Target, a thioesterase family protein from Alphaproteobacteria: MNPIIRFVITLVSASLASRVGVDDVTRTRMRVLPNDLDLNLHMTNARYLAIFDIAGMEFMIRAGLGRLMVGRGLRPLIGGRMIRHRFGVRPFERFTVSTRVLCWDDKWFYLDQRMETGRGVAAVVLTKGLVRDAGRAQTVRPDELLRSIGAAREAPSITPEIARWLAAEQMLRVQDDC

Starting design, a 74-residue minibinder: SRRARRLADEIISLILYFLEFFLRQQGASESILRGVARAYLEHRERSGDTRGIESSEKALFLSPEQQREEIEEN

Computed backbone of the complex, before any changes:
């Protein structure tokens, strides 16, 4: 099944599923298909990220963000990811992608996503993403976004892994010449 | 029924809106992305749900430079 078919099935299923809150964990069930693997029977990094994107969209839809984004012209933007591979997946292996919001600051949401198998966690991704309001040409503050979907609450403290990731990311900052 | 039709129209709108985002993350050509954006706008118009469609259109046609600027300013 190519990634578009998996995308459509997941989004339809998410649209019909029960709503979740910002503190909940969504679990997106999938199976390794032959077209997920290269000729060496390895899943490429790009395919891992596509799978994590699809699972992240389930969370957004079930949290009530999907309707809000369509209705107000809000766009998610991914500002960065860090992936840790632990072991390779096998053909036809069942897995579940867990998605949770770890914390947020005044601009970014920070997500933890994990590819869980019967043999353990195959991969972990930390993602930072923001929401842009194209109509206002502004980034939407996470607290304002959560208030708009009835999920307002105090932000958790930034976790040590996110703090260290951000520090390392700052060292990679690039400035373009004029 | 009318309620079932509205639900189906909402789901199709979600799929098309987020399909553009998904394909952009996968590196799809601008030609493909604009085709999906056009299908989305045509669906919204045909279904009669034009709430926020101008803002949605702006969101779908955000340039790569604008996206990079938003990310890098923090």
């Amino acid at each position: 099944m190519n990634p578009i078919i998996r995308f459509v099935i997941t989004l339809v299923s998410a649209s019909l599923a029960s709503r979740v809150g910002v503190d909940d964990v969504t679990r997106t069930r999938m199976r390794v298909l032959p077209n997920d693997l290269d000729l060496n029977l390895h899943m490429t990094n790009a395919r891992y990220l596509a799978i994590f994107d699809i699972a992240g969209m389930e969370f957004m839809i079930r949290a009530g963000l999907g309707r809000l984004m369509v209705g107000r012209g809000l766009r998610p933007l991914i500002g960065g990811r860090m992936i840790r591979h632990r072991f390779g997946v096998r053909p036809f292996e069942r897995f579940t992608v867990s998605t949770r919001v770890l914390c947020w600051d005044d601009k970014w949401f920070y997500l933890d996503q994990r590819m869980e198998t019967g043999r353990g966690v195959a991969a972990v991704v930390l993602t930072k993403g923001l929401v842009r309001d194209a109509g206002r040409a502004q980034t939407v503050r996470p607290d304002e976004l959560l208030r708009s979907i009835g999920a307002a609450r105090e932000a958790p403290s930034i976790t040590p892994e996110i703090a260290r990731w951000l520090a390392a990311e700052q060292m990679l900052r690039v400035q373009d010449d004029c | 029924s009318r309620r079932a039709r509205r639900l189906a129209d909402e789901i199709i709108s979600l799929i098309l809106y987020f399909l553009e985002f998904f394909l952009r993350q996968q590196g799809a050509s601008e030609s493909i992305l604009r085709g999906v954006a056009r299908a989305y706008l045509e669906h919204r118009e045909r279904s009669g749900d034009t709430r926020g469609i101008e803002s949605s259109e702006k969101a779908l046609f955000l340039s790569p430079e604008q996206q990079r600027e938003e990310i890098e300013e923090n």

The binder's first helix lay along a largely hydrophobic target surface that included F7, M57, M69 and V70. Its third and fourth helices met the target's strands around R75, L77 and R132. All structures here were computed, and the binding outcomes were judged from those models rather than measured. Target residues are labelled as such; all others are the binder's.

## Design 1: F22L+L23V

In helix 1, F22 packed against target P3, F7, A50, D53, I54 and M57, and L23 against target I4. With both shortened, predicted binding was unchanged, and the start remained the current lead. L22 kept target F7, I54 and M57, while V23 had no stable contact. A smaller hydrophobe apparently covered enough of the patch.

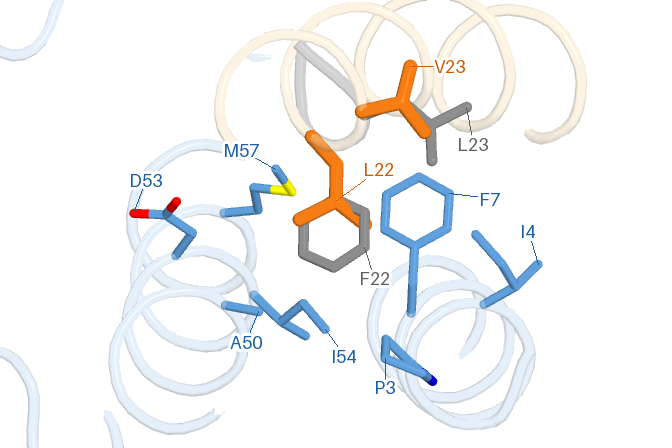
F22L+L23V near target I4, F7, I54 and M57, with old side chains gray, new ones orange and target residues blue. In every panel, a dashed line is a polar contact in that particular model; the text follows the consensus of the predictions, so the two can differ.

## Design 2: A59G+L62K

A59, in helix 3, made a backbone hydrogen bond to target R75, and loop residue L62 grazed target R75 and R132. The pair was predicted to improve binding and became the current lead. G59 kept the bond, K62 brushed target A134, and R44 replaced S56 in bonding to the target V70 backbone. Glycine may have allowed a closer fit, though neither mutation was tested alone.

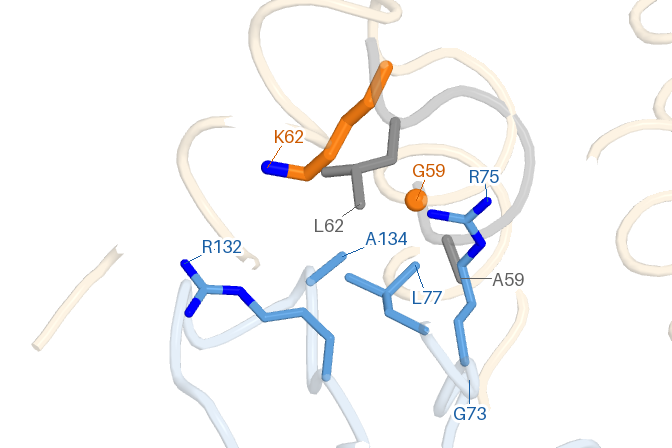
A59G+L62K near target R75, R132 and A134.

## Design 3: R24Y+L60Q

R24, in helix 1, sat near the like-charged target R75, which L60 in helix 3 touched lightly. Predicted affinity decreased, and the pair was dropped. Y24 found no lasting partner, and Q60 remained peripheral. Removing a repulsion would ordinarily help, so the contacts offered little explanation.

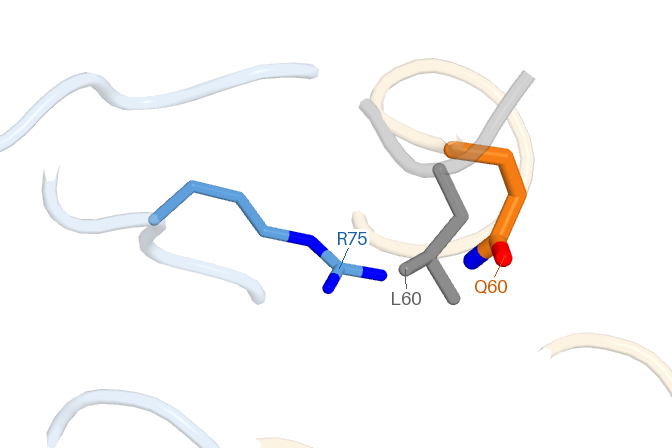
L60Q beside target R75.

## Design 4: F21Y+Q25L

On helix 1, F21 packed against target M57, P76 and I78, while Q25 skimmed target D53 and I78. The modelled interaction was about as strong as before, so the current lead stayed. Y21 lost target I78, but L25 packed against it and target D53, perhaps an even exchange.

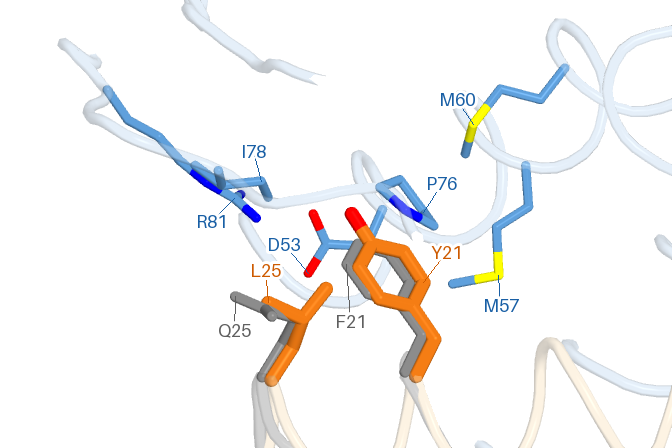
F21Y+Q25L near target D53, M57, P76 and I78.

## Design 5: Y17Q+K62E

Y17, in helix 1, packed on target M69, V70 and L74 and hydrogen-bonded to the last one's backbone; K62 brushed target A134. By the model, this design was no more likely to bind, and it was set aside. Q17 bonded to the target V70 backbone instead, and E62 formed a salt bridge with target R132. S55, however, lost its hydrogen bonds to target G73, D133 and G135, possibly cancelling the gain.

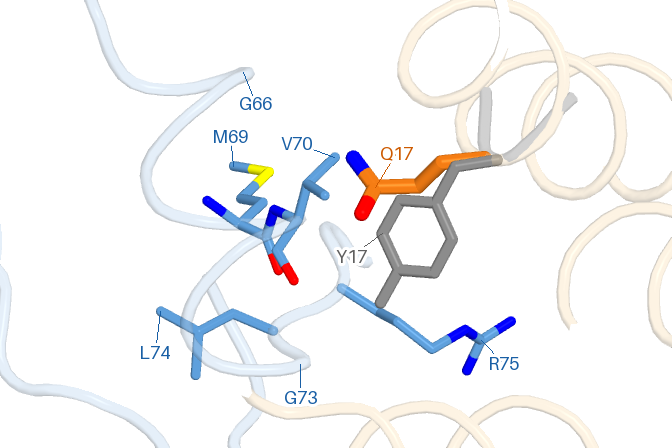
Y17Q near target M69, V70 and L74.

## Design 6: S13V+R24D

In helix 1, S13 made slight contact with target V70, and R24 lay near target R75. The mutations were predicted to impair binding and were discarded. V13 packed on target V70, but R44 lost its bond there, and D24 formed no salt bridge. Both designs replacing R24 had fared worse, hinting at a role in the binder's own structure, although each carried another mutation.

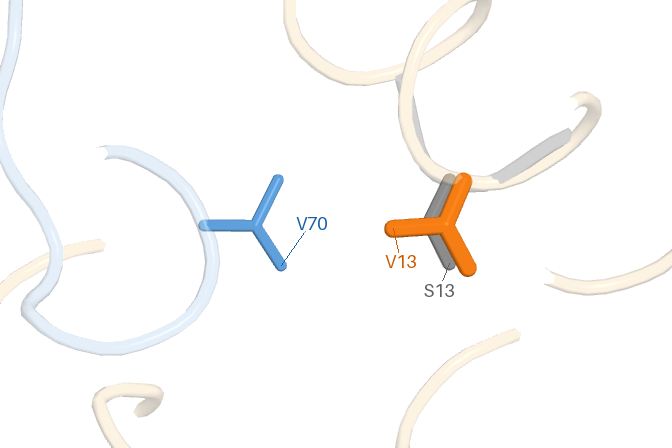
S13V beside target V70.

## Design 7: Y17E+F22L

Y17 lay against target M69, V70 and L74, and F22 covered the patch around target F7 and M57. Replacing both rings left predicted affinity about level, and the current lead was retained. E17 touched only target M69, and L22 only target F7 and D53. New packing by L14 and I15 on target L11 may have compensated.

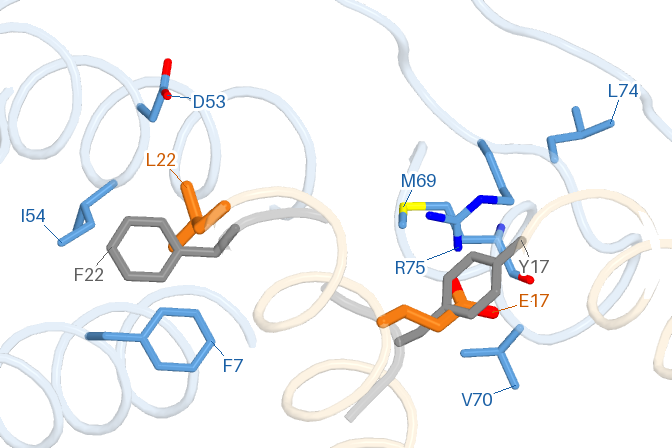
Y17E+F22L near target F7, D53, M69 and V70.

## Design 8: S56H+N74D

S56, in helix 3, grazed target V70 and G73, and the terminal N74 grazed target K107. The modelled interaction got stronger, making this the current lead. H56 only brushed target G73 and R75, and D74 had no persistent partner, so direct contacts did not account for the gain.

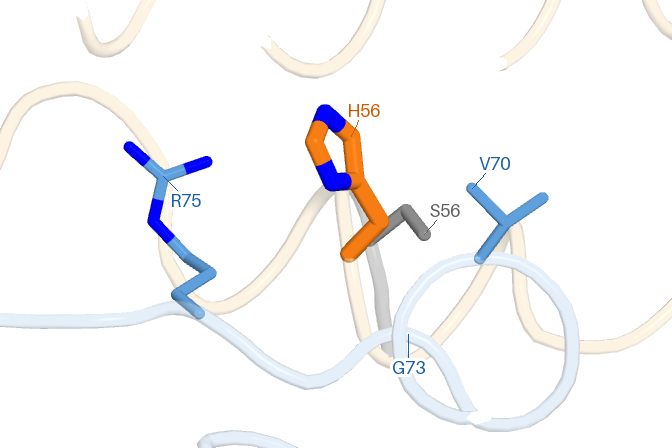
S56H near target V70, G73 and R75.

## Design 9: L7R+I15L

Both helix 1 residues made only glancing contacts, L7 with target L16 and I15 with target F7, L11 and V12. Predicted binding held steady, and neither mutation was kept. L15 packed on target L11 and V12, while R7 stayed loosely beside target S15 and L16. The added packing seemed to count for little.

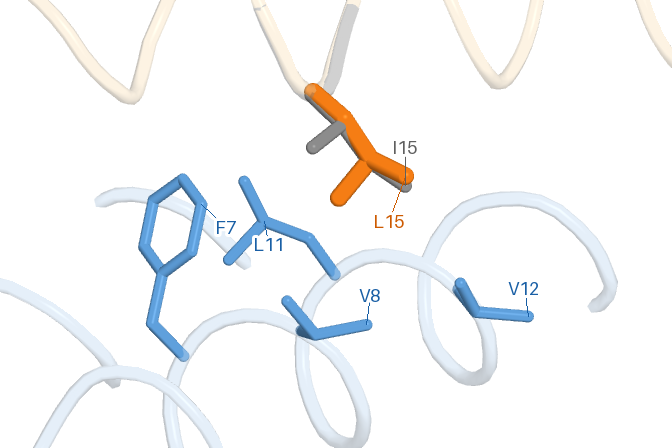
I15L near target F7, L11 and V12.

## Design 10: L7R+E20H

L7 again began at the edge of target L16, while E20, further along helix 1, formed a salt bridge with target R75. Predicted affinity increased, and the design became the current lead. R7 hydrogen-bonded to the target S15 backbone, and H20 had no regular contact. Elsewhere, H56 bonded to the target V70 backbone, R44 and R51 packed on target V70 and G71, and R24 no longer sat close to target R75. This resettling may have outweighed the loss of the E20 bridge and of another between E10 and target R67. Since L7R had brought no gain alongside I15L, it could not take the credit alone.

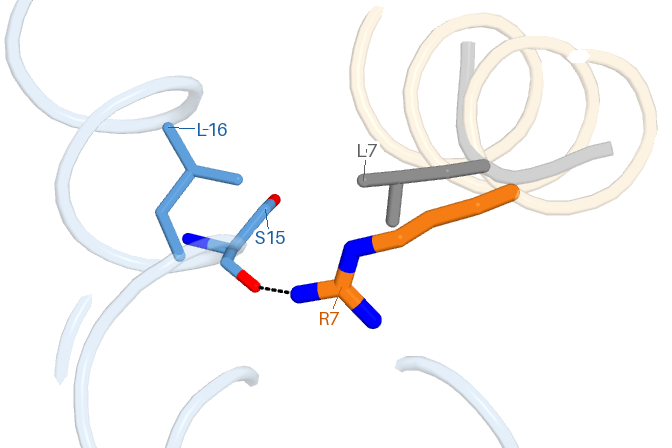
L7R beside target S15 and L16.

## Design 11: E70F+E73Y

E70, in helix 4, formed salt bridges with target R75 and R132. Loop residue E73 also paired with target R132 and made a backbone hydrogen bond to target K107. The aromatic version was less likely to bind, by the model, and was rejected. F70 packed on target L77 and R132 and took over the backbone bond, while Y73 hardly engaged. Packing probably could not replace charge pairing on this basic surface.

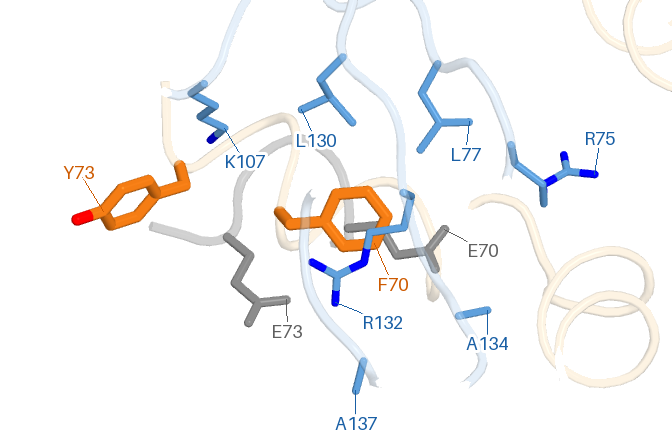
E70F+E73Y near target R75, L77, K107 and R132.

## Design 12: I71L+E72T

In helix 4, I71 packed on target L77 and made a backbone bond to target K107, which E72 merely skimmed. There was no appreciable change in predicted binding, so the current lead stood. L71 extended its packing to target G79, W108 and L130, and T72 stayed marginal. Isoleucine apparently already did enough here.

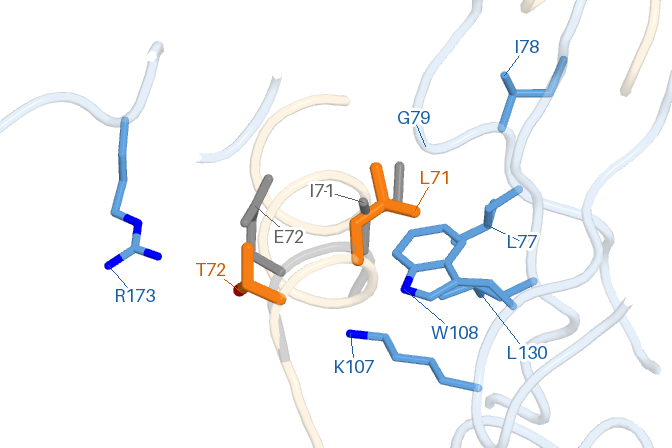
I71L+E72T near target L77, K107, W108 and L130.

## Design 13: Q25W+G59E

Q25 lightly touched target D53 and I78, and G59 bonded through its backbone to target R75. Predicted affinity decreased sharply, and the pair was abandoned. W25 packed on target D53, M57, P76 and I78, while F21 lost target M57 and I78. E59 gained a salt bridge to target R75 but lacked the backbone bond. Tryptophan may have crowded F21 where leucine had been tolerated, or glutamate may have been too large for a spot that suited alanine and glycine.

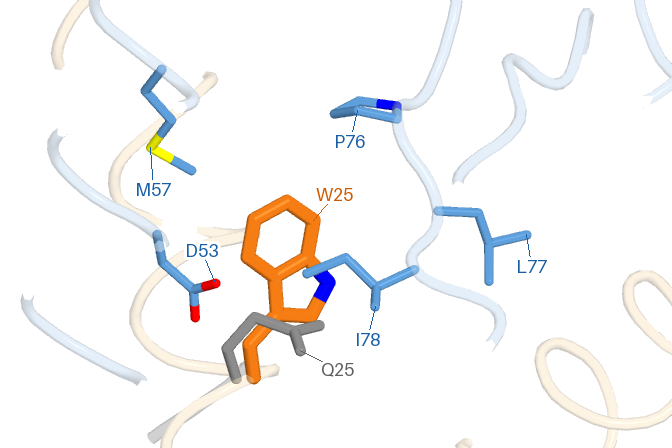
Q25W near target D53, M57, P76 and I78.

## Design 14: F21Y+E72S

F21 rested on target M57, P76 and I78, and E72 lay at the fringe of target K107. The modelled interaction neither strengthened nor weakened, and the mutations were not carried forward. Y21 again lost target I78, and S72 remained peripheral. The ring's remaining packing seemed sufficient, even without L25.

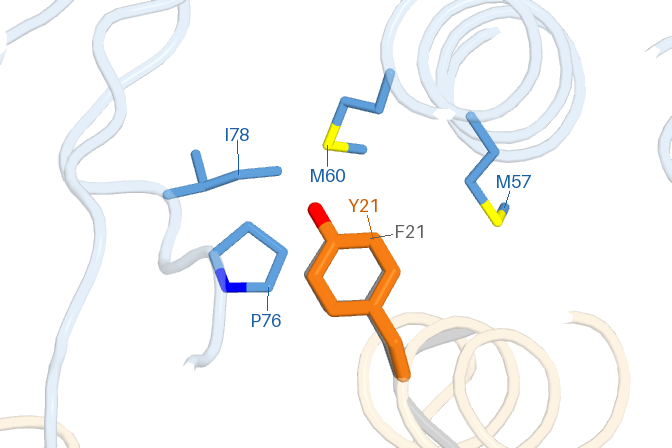
F21Y near target M57, P76 and I78.

## Design 15: D49L+H56S

Loop residue D49 had no stable target contact, whereas H56 now packed on target V70 and G73 and bonded to the former's backbone. Predicted binding was greatly reduced, leaving the current lead in place. Neither new residue held the target, and F18 lost target M60 and I61. Losing the histidine was a plausible cause, consistent with design 8, but removing D49 might also have unsettled the binder's loop.

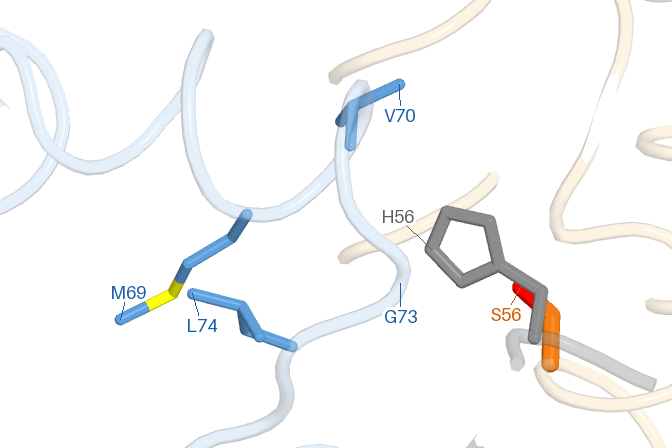
H56S near target V70 and G73.

## Design 16: S55H+K58Y

In helix 3, S55 hydrogen-bonded to target D133 and the backbones of target G73 and G135, while K58 packed on target A134. These mutations were predicted to impair binding severely and were not kept. H55 retained the bond to target D133 but lost both backbone bonds, Y58 still packed on target A134, and G59 lost its bond to target R75. The bulkier residues probably held the helix off the target's loops.

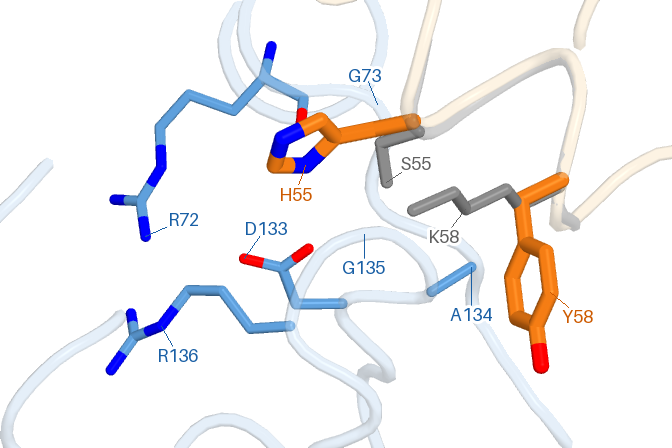
S55H+K58Y near target G73, D133, A134 and G135.

## The final design

Design 10 was the best overall, carrying L7R+E20H+S56H+A59G+L62K+N74D. It was far more likely to bind than the start, by the model, and its interface was predicted with confidence.

Final sequence: SRRARRRADEIISLILYFLHFFLRQQGASESILRGVARAYLEHRERSGDTRGIESHEKGLFKSPEQQREEIEED

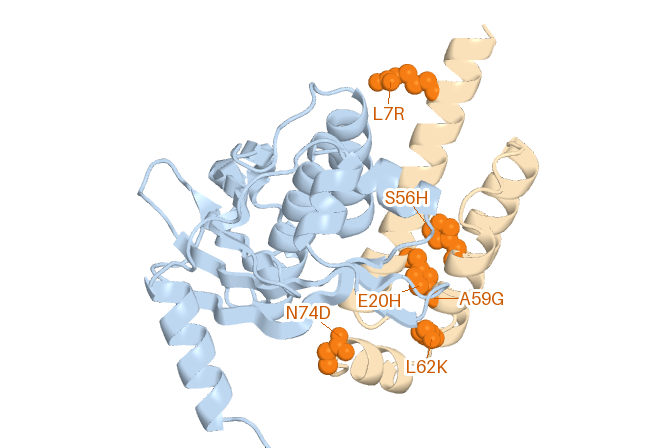
The final complex, with the target pale blue, the binder pale orange and side chains that differ from the start as orange spheres.

The predictions favored a hydrophobic face on helix 1, with F18, F21 and F22 covering target F7, M57 and their neighbors. Tyrosine was tolerated at 21, leucine at 22 and polar residues at 17, and extra hydrophobic contact did not by itself improve predicted binding. At the edge, R7 could reach the target S15 backbone.

Around target V70 to R75 and D133 to G135, the models favored a close, hydrogen-bonded fit, with serine at 55, histidine at 56 and glycine at 59, supported by R44. Further along, they favored glutamates at 70 and 73 facing the target's arginines, and an aliphatic residue at 71 on target L77.

Because mutations came in pairs, the warnings were provisional. The predictions argued against bulk at 55, 58 and 59, tryptophan at 25, aromatics in place of E70 and E73, replacing R24, and giving up D49 and H56 together.